# A helical minibinder for a fungal glutathione peroxidase

Our target was a glutathione peroxidase from Agaricomycetes. Its binding site took in P25, Y26, R28, R29, D49 and D50 in helices, and K21, Y23, M51 and D52 in loops.

Target sequence: MAVKDTVETAIAGNTITIFSKTYCPYCRRAKALLKEEFPEAKTEILELDDMDEGSAIQDYLWEKTKQRSVPNIFINQKHVGGCDAVVALNSQGKLAELVASA

Starting binder, 78 residues: GDEIDLNPAERRQRIRELMEMHRAFARVARRVRRKRRAGRPSPFLKRKVRTMAEDFIAIARYNRIYELIPLAEAVLAQ

In silico complex, binder last:
Amino acid sequence: MAVKDTVETAIAGNTITIFSKTYCPYCRRAKALLKEEFPEAKTEILELDDMDEGSAIQDYLWEKTKQRSVPNIFINQKHVGGCDAVVALNSQGKLAELVASA
Amino acid sequence: GDEIDLNPAERRQRIRELMEMHRAFARVARRVRRKRRAGRPSPFLKRKVRTMAEDFIAIARYNRIYELIPLAEAVLAQ
């Protein structure tokens, strides 16, 4: 399956899409926050360290967003950024607005 | 930015997370060596170990916990 199709299908099909690595503490923190705050939001998590094409997905995400690092988070097809961005938006009440904007 | 200053409690928590991460990639590194010794090398696992160690170093630098970086370098040297 082409990397572009994998990435774009996940982003288009979900309220929240998280490109993640299982061993990354920032990924765990972002996943925990989003699950606690938006437990009913349709969410897809792609654990790139468990996928043969994981590095190629990161390369594609860099081309798409200029962010290669994980967590790499999209909400309603909008690129939010990483853990620090999600935490900051949540503290401002703006994350709920993004999730509801569907 | 690229690096942050942590209060002491935050620093201790980040050290615990990095030590857990180190234990995880050390386990994968042992699997890589075992498979190589058995004549069944895994390029995927070898690349995964390298990536995990590089991610460890990046996180340690970001949190200014430089004393832990040698743990990842030791794994990469094997």

Every structure and outcome here was computed, and none was confirmed by experiment. Each trial made one edit to the best binder so far, which I'll call the baseline.

## Helix 1 and the target's arginines

We began with E20→K, which came out far behind in the prediction. The binder's E20 had formed a salt bridge with the target's R28, and with lysine the complex could not be placed reliably. Setting one positive charge against another was the likely cause.

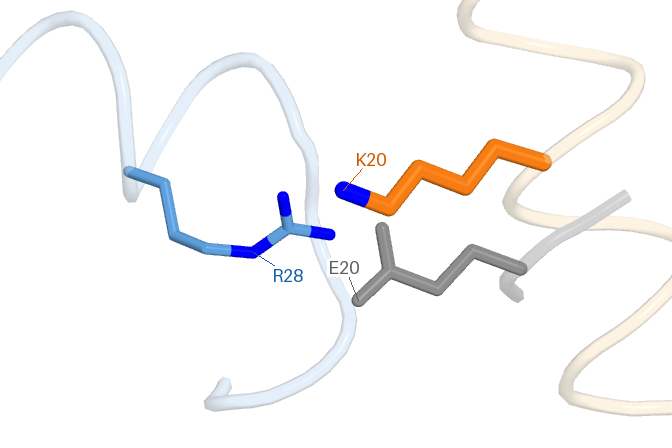
E20→K beside R28, with the old side chain gray, the new one orange and target residues blue. Throughout, dashed lines are the polar contacts of just the one model drawn; a bond that most other predictions lack is treated as absent in the text.

With R14→L, computed binding went up. Arginine had sat near the target's like-charged R29, whereas leucine only grazed Y26 and R29. Relief of that repulsion probably helped, even though the binder's Y62 lost its packing on target Y26 and its hydrogen bond to target D84. L14 joined the baseline.

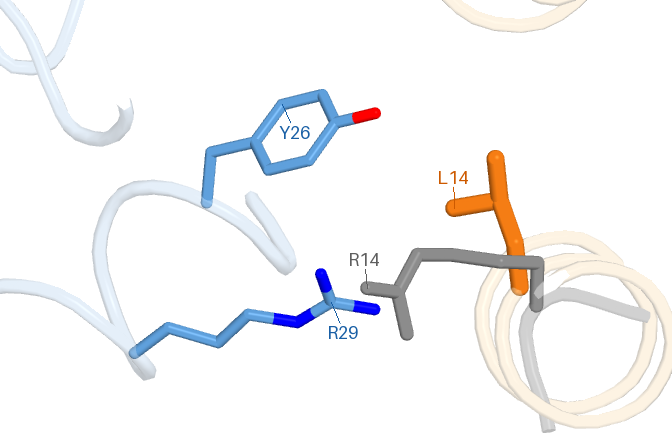
R14→L near the target's Y26 and R29.

## Around the target's K21 and Y23

On helix 2, D55→N was expected to reduce affinity sharply. Aspartate had paired with the target's K21 while hydrogen bonding to and packing against Y23. Asparagine, nearly the same shape but neutral, left no dependable binding arrangement, which suggested that the charge mattered.

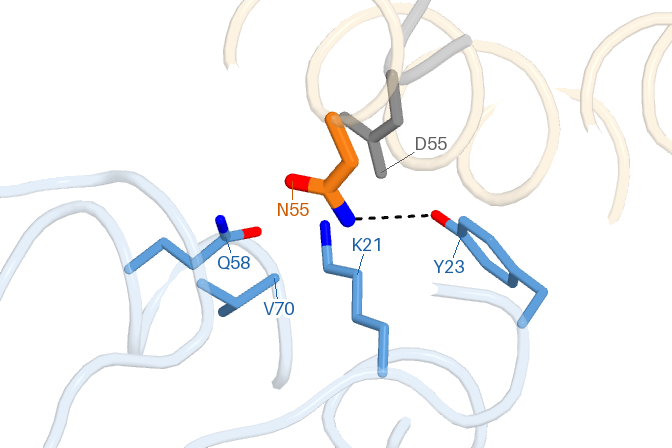
D55→N with the target's K21, Y23, Q58 and V70.

One turn away, T51→D left predicted binding about level. Threonine had brushed the target's K21 and Y23, and aspartate brushed only Y23. The added acid found no salt bridge, and threonine stayed.

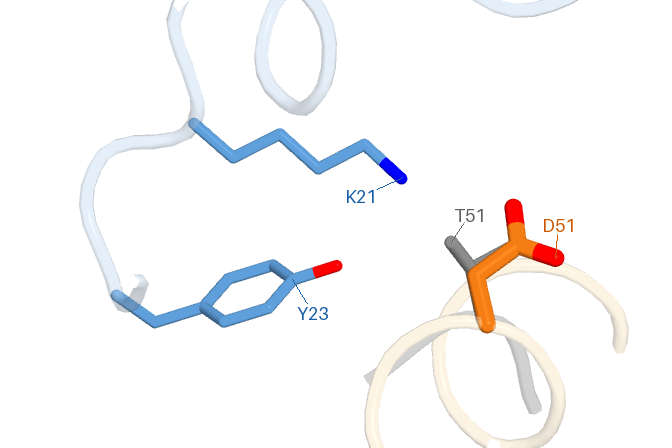
T51→D beside the target's K21 and Y23.

## Facing the target's P25, Y26 and R29

Back on helix 1, L14→M came out ahead in the prediction. Where leucine had only skimmed the target's Y26, methionine packed against it. The longer, flexible side chain seemed to reach the ring without restoring arginine's positive charge, and we carried it forward.

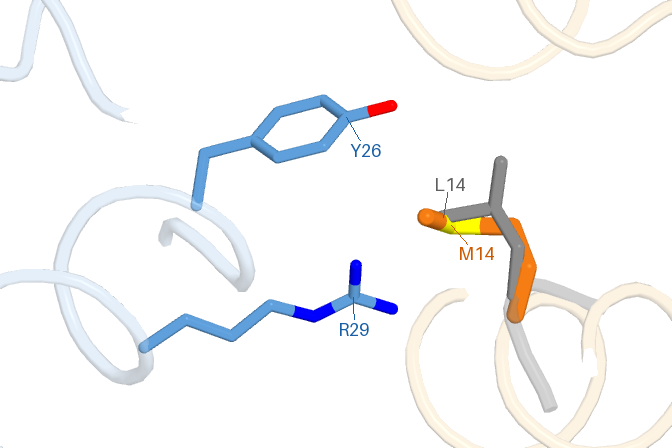
L14→M with the target's Y26 and R29.

Computed binding went down with E17→Q. In the baseline, glutamate lay against the target's P25 and formed a salt bridge with R29. Glutamine kept the packing but lost the bridge, pointing to a role for the negative charge.

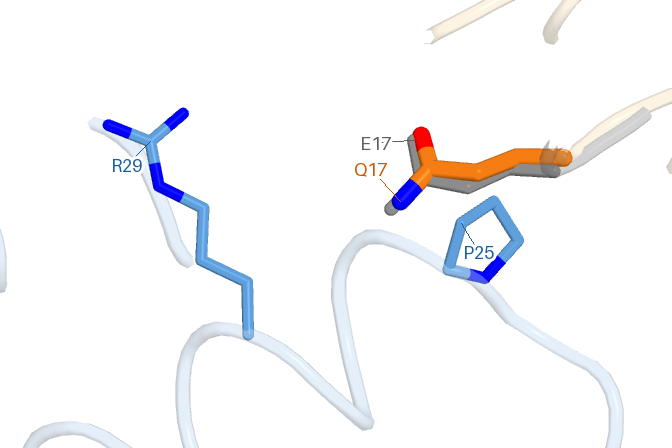
E17→Q next to the target's P25 and R29.

N63→R, on helix 2, was expected to reduce affinity. Both side chains hydrogen bonded to the target's Y26, so the contacts did not explain the drop. Arginine's bulk or charge may have fitted less comfortably.

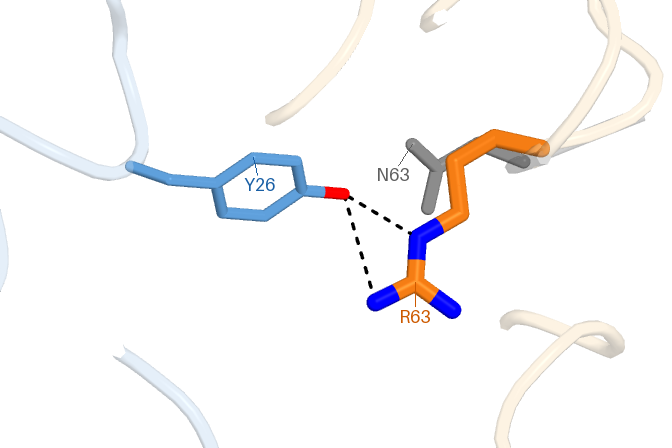
N63→R beside the target's Y26.

## Away from the contact surface

R50→L made no real difference to computed binding. Neither residue at this helix 2 position touched the target consistently, and the baseline kept its arginine.

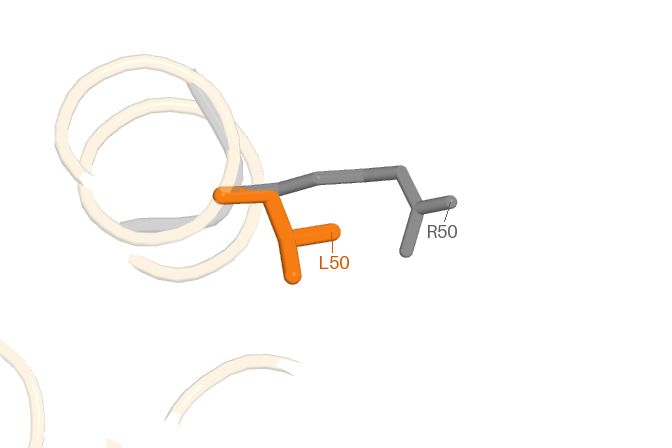
R50→L, with no target residue near enough to show.

The prediction also held steady for D5→E. This binder loop position made no lasting target contact with either acid, and we left it as aspartate.

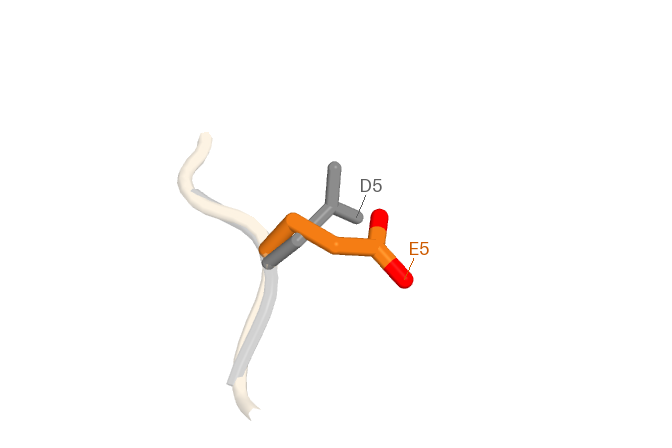
D5→E, with no target residue in drawing range.

F25→L, on helix 1, was expected to enhance affinity. Neither side chain made steady contact with the target, but the binder's M21, already against target Y23, now packed on target P25 too. Perhaps the smaller residue let the helix settle differently, an indirect effect. This variant became the baseline.

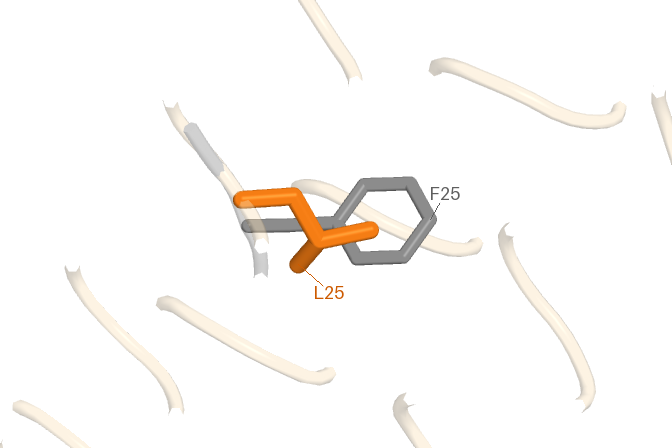
F25→L in the binder, with no target residue close enough to appear.

## Charged positions on both helices

Computed binding fell steeply with D55→Y. Tyrosine packed on the target's Y23 and C24, but gave up the salt bridge to K21 and the hydrogen bond to Y23. Since both a small amide and a large ring had fared badly here, the aspartate's charge looked hard to replace.

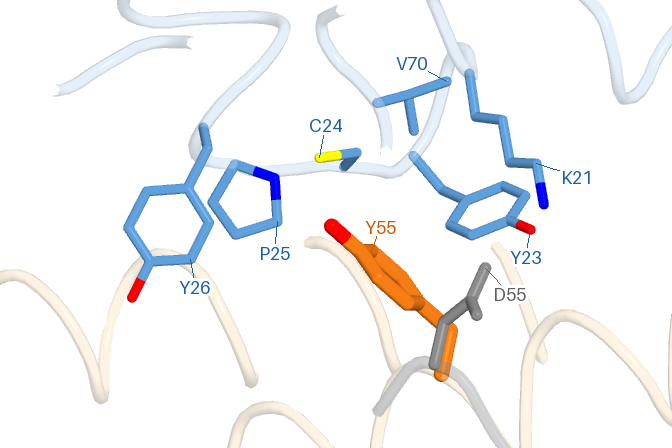
D55→Y among the target's K21, Y23, C24, P25, Y26 and V70.

E17→K came out far behind in the prediction. Glutamate's contacts with the target's P25 and R29 gave way to a complex too uncertain to interpret. Removing the charge had hurt, and reversing it hurt more, consistent with repulsion from R29.

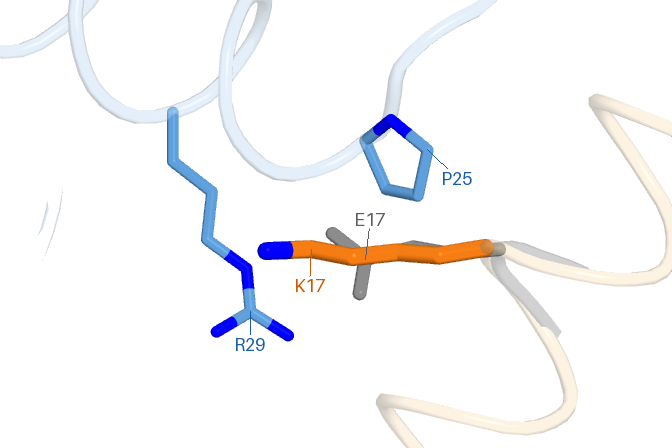
E17→K, laid onto the baseline's pose, with the target's P25 and R29.

## Along helix 2

With Y62→M, expected affinity was essentially unchanged. The baseline's tyrosine made only glancing contact with the target's Y26, while methionine packed on it. That extra contact brought no evident benefit, and tyrosine remained.

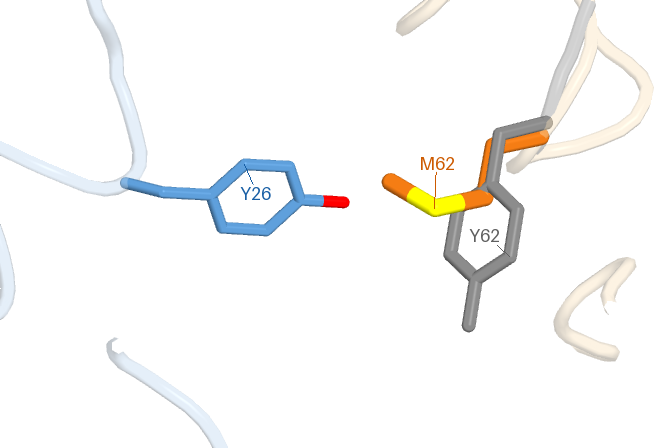
Y62→M near the target's Y26.

Y62→R likewise finished about even in the prediction. It traded a faint touch on the target's Y26 for one on D84, without a salt bridge. The position appeared to tolerate quite different chemistries, and we kept the baseline.

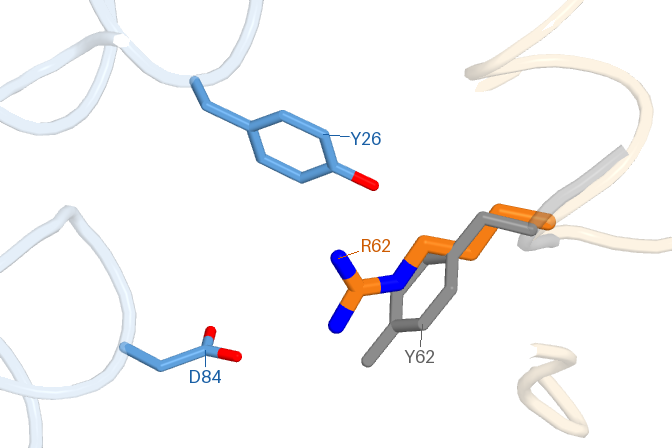
Y62→R with the target's Y26 and D84.

K48→F sent computed binding down. Lysine had packed on the target's D49 and formed salt bridges with D49 and D50; phenylalanine packed on Y23 and D49 but could not pair with the acids. Elsewhere, binder Y62 regained packing on target Y26, while binder M21 lost target P25 and binder F44 lost target D50 and M51. The new packing apparently could not offset these losses.

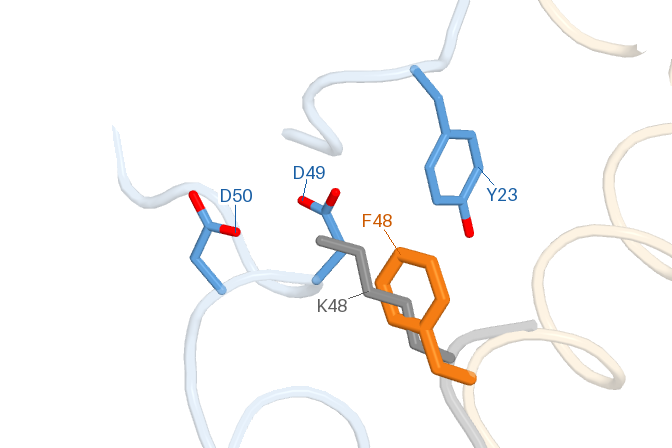
K48→F facing the target's Y23, D49 and D50.

T51→N scarcely moved predicted affinity and was not kept. Threonine's light contacts with the target's K21 and Y23 became equally light ones with its Y23 and S55. The binder's M21 also lost its packing on target P25 at no clear cost, a caution against crediting that contact alone for the gain from F25→L.

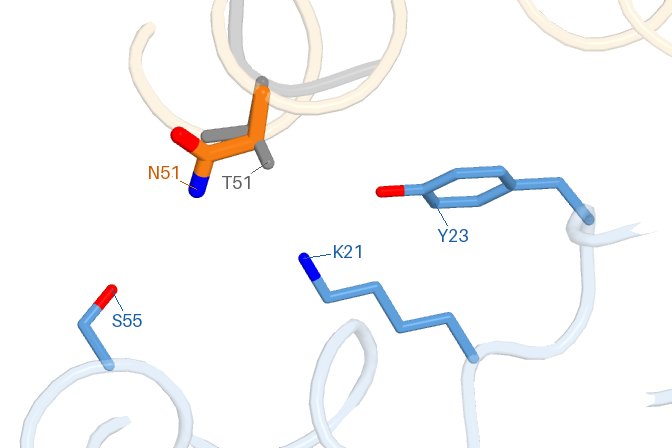
T51→N near the target's K21, Y23 and S55.

For N63→M, the expected reduction in affinity was large. Methionine replaced the hydrogen bond to the target's Y26 with packing alone. Arginine had kept that bond and lost less, so a polar partner seemed important here, with compact asparagine the best of those tried.

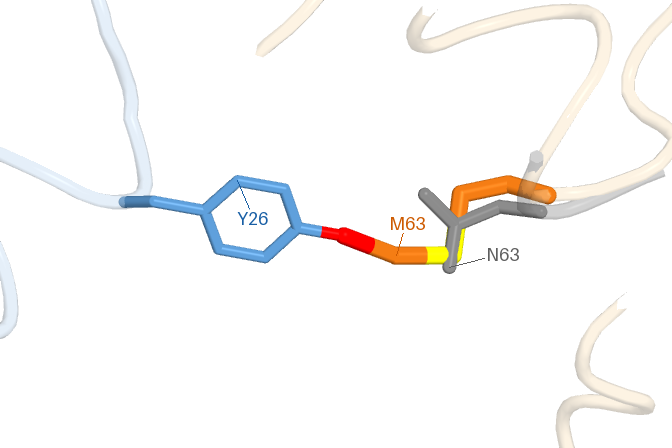
N63→M against the target's Y26.

## The whole interface

The best design overall carried R14→M + F25→L, with position 14 reached by way of leucine. It came out far ahead of the start in the prediction, and its interface was modelled with confidence.

Final binder: GDEIDLNPAERRQMIRELMEMHRALARVARRVRRKRRAGRPSPFLKRKVRTMAEDFIAIARYNRIYELIPLAEAVLAQ

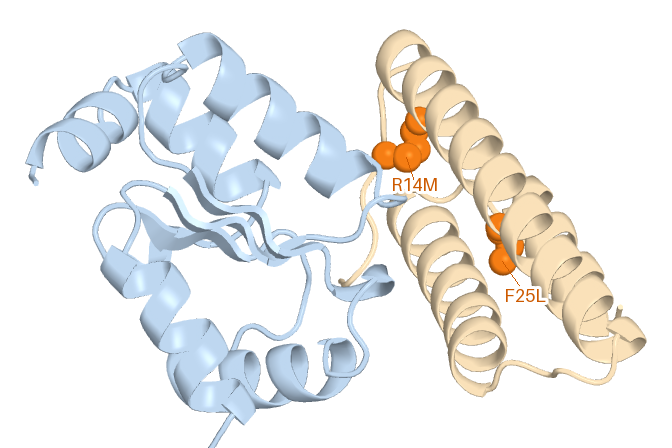
The final complex, with the target pale blue, the binder pale orange and the side chains changed from the start as orange spheres.

So what did this target want? Above all, the predictions favored matched charges: binder E17 opposite target R29, E20 opposite R28, D55 opposite K21, and K48 opposite D49 and D50. D55 also hydrogen bonded to target Y23, and the small, polar N63 did the same for target Y26.

Around those polar contacts, the predictions favored a neutral, flexible methionine at binder position 14, against target Y26, and leucine over phenylalanine at binder position 25, off the contact surface. The binder's M21, M52 and I59 covered the target's Y23, P25 and Y26 between them, and its F44 lay on target D50, M51 and D52, though none of these was edited. Binder positions 5, 50, 51 and 62 were indifferent to the edits tried.

The things to avoid, by these predictions, were positive charges facing the target's R28 and R29, neutral stand-ins for the paired acids, and trading a salt bridge or hydrogen bond for hydrophobic bulk.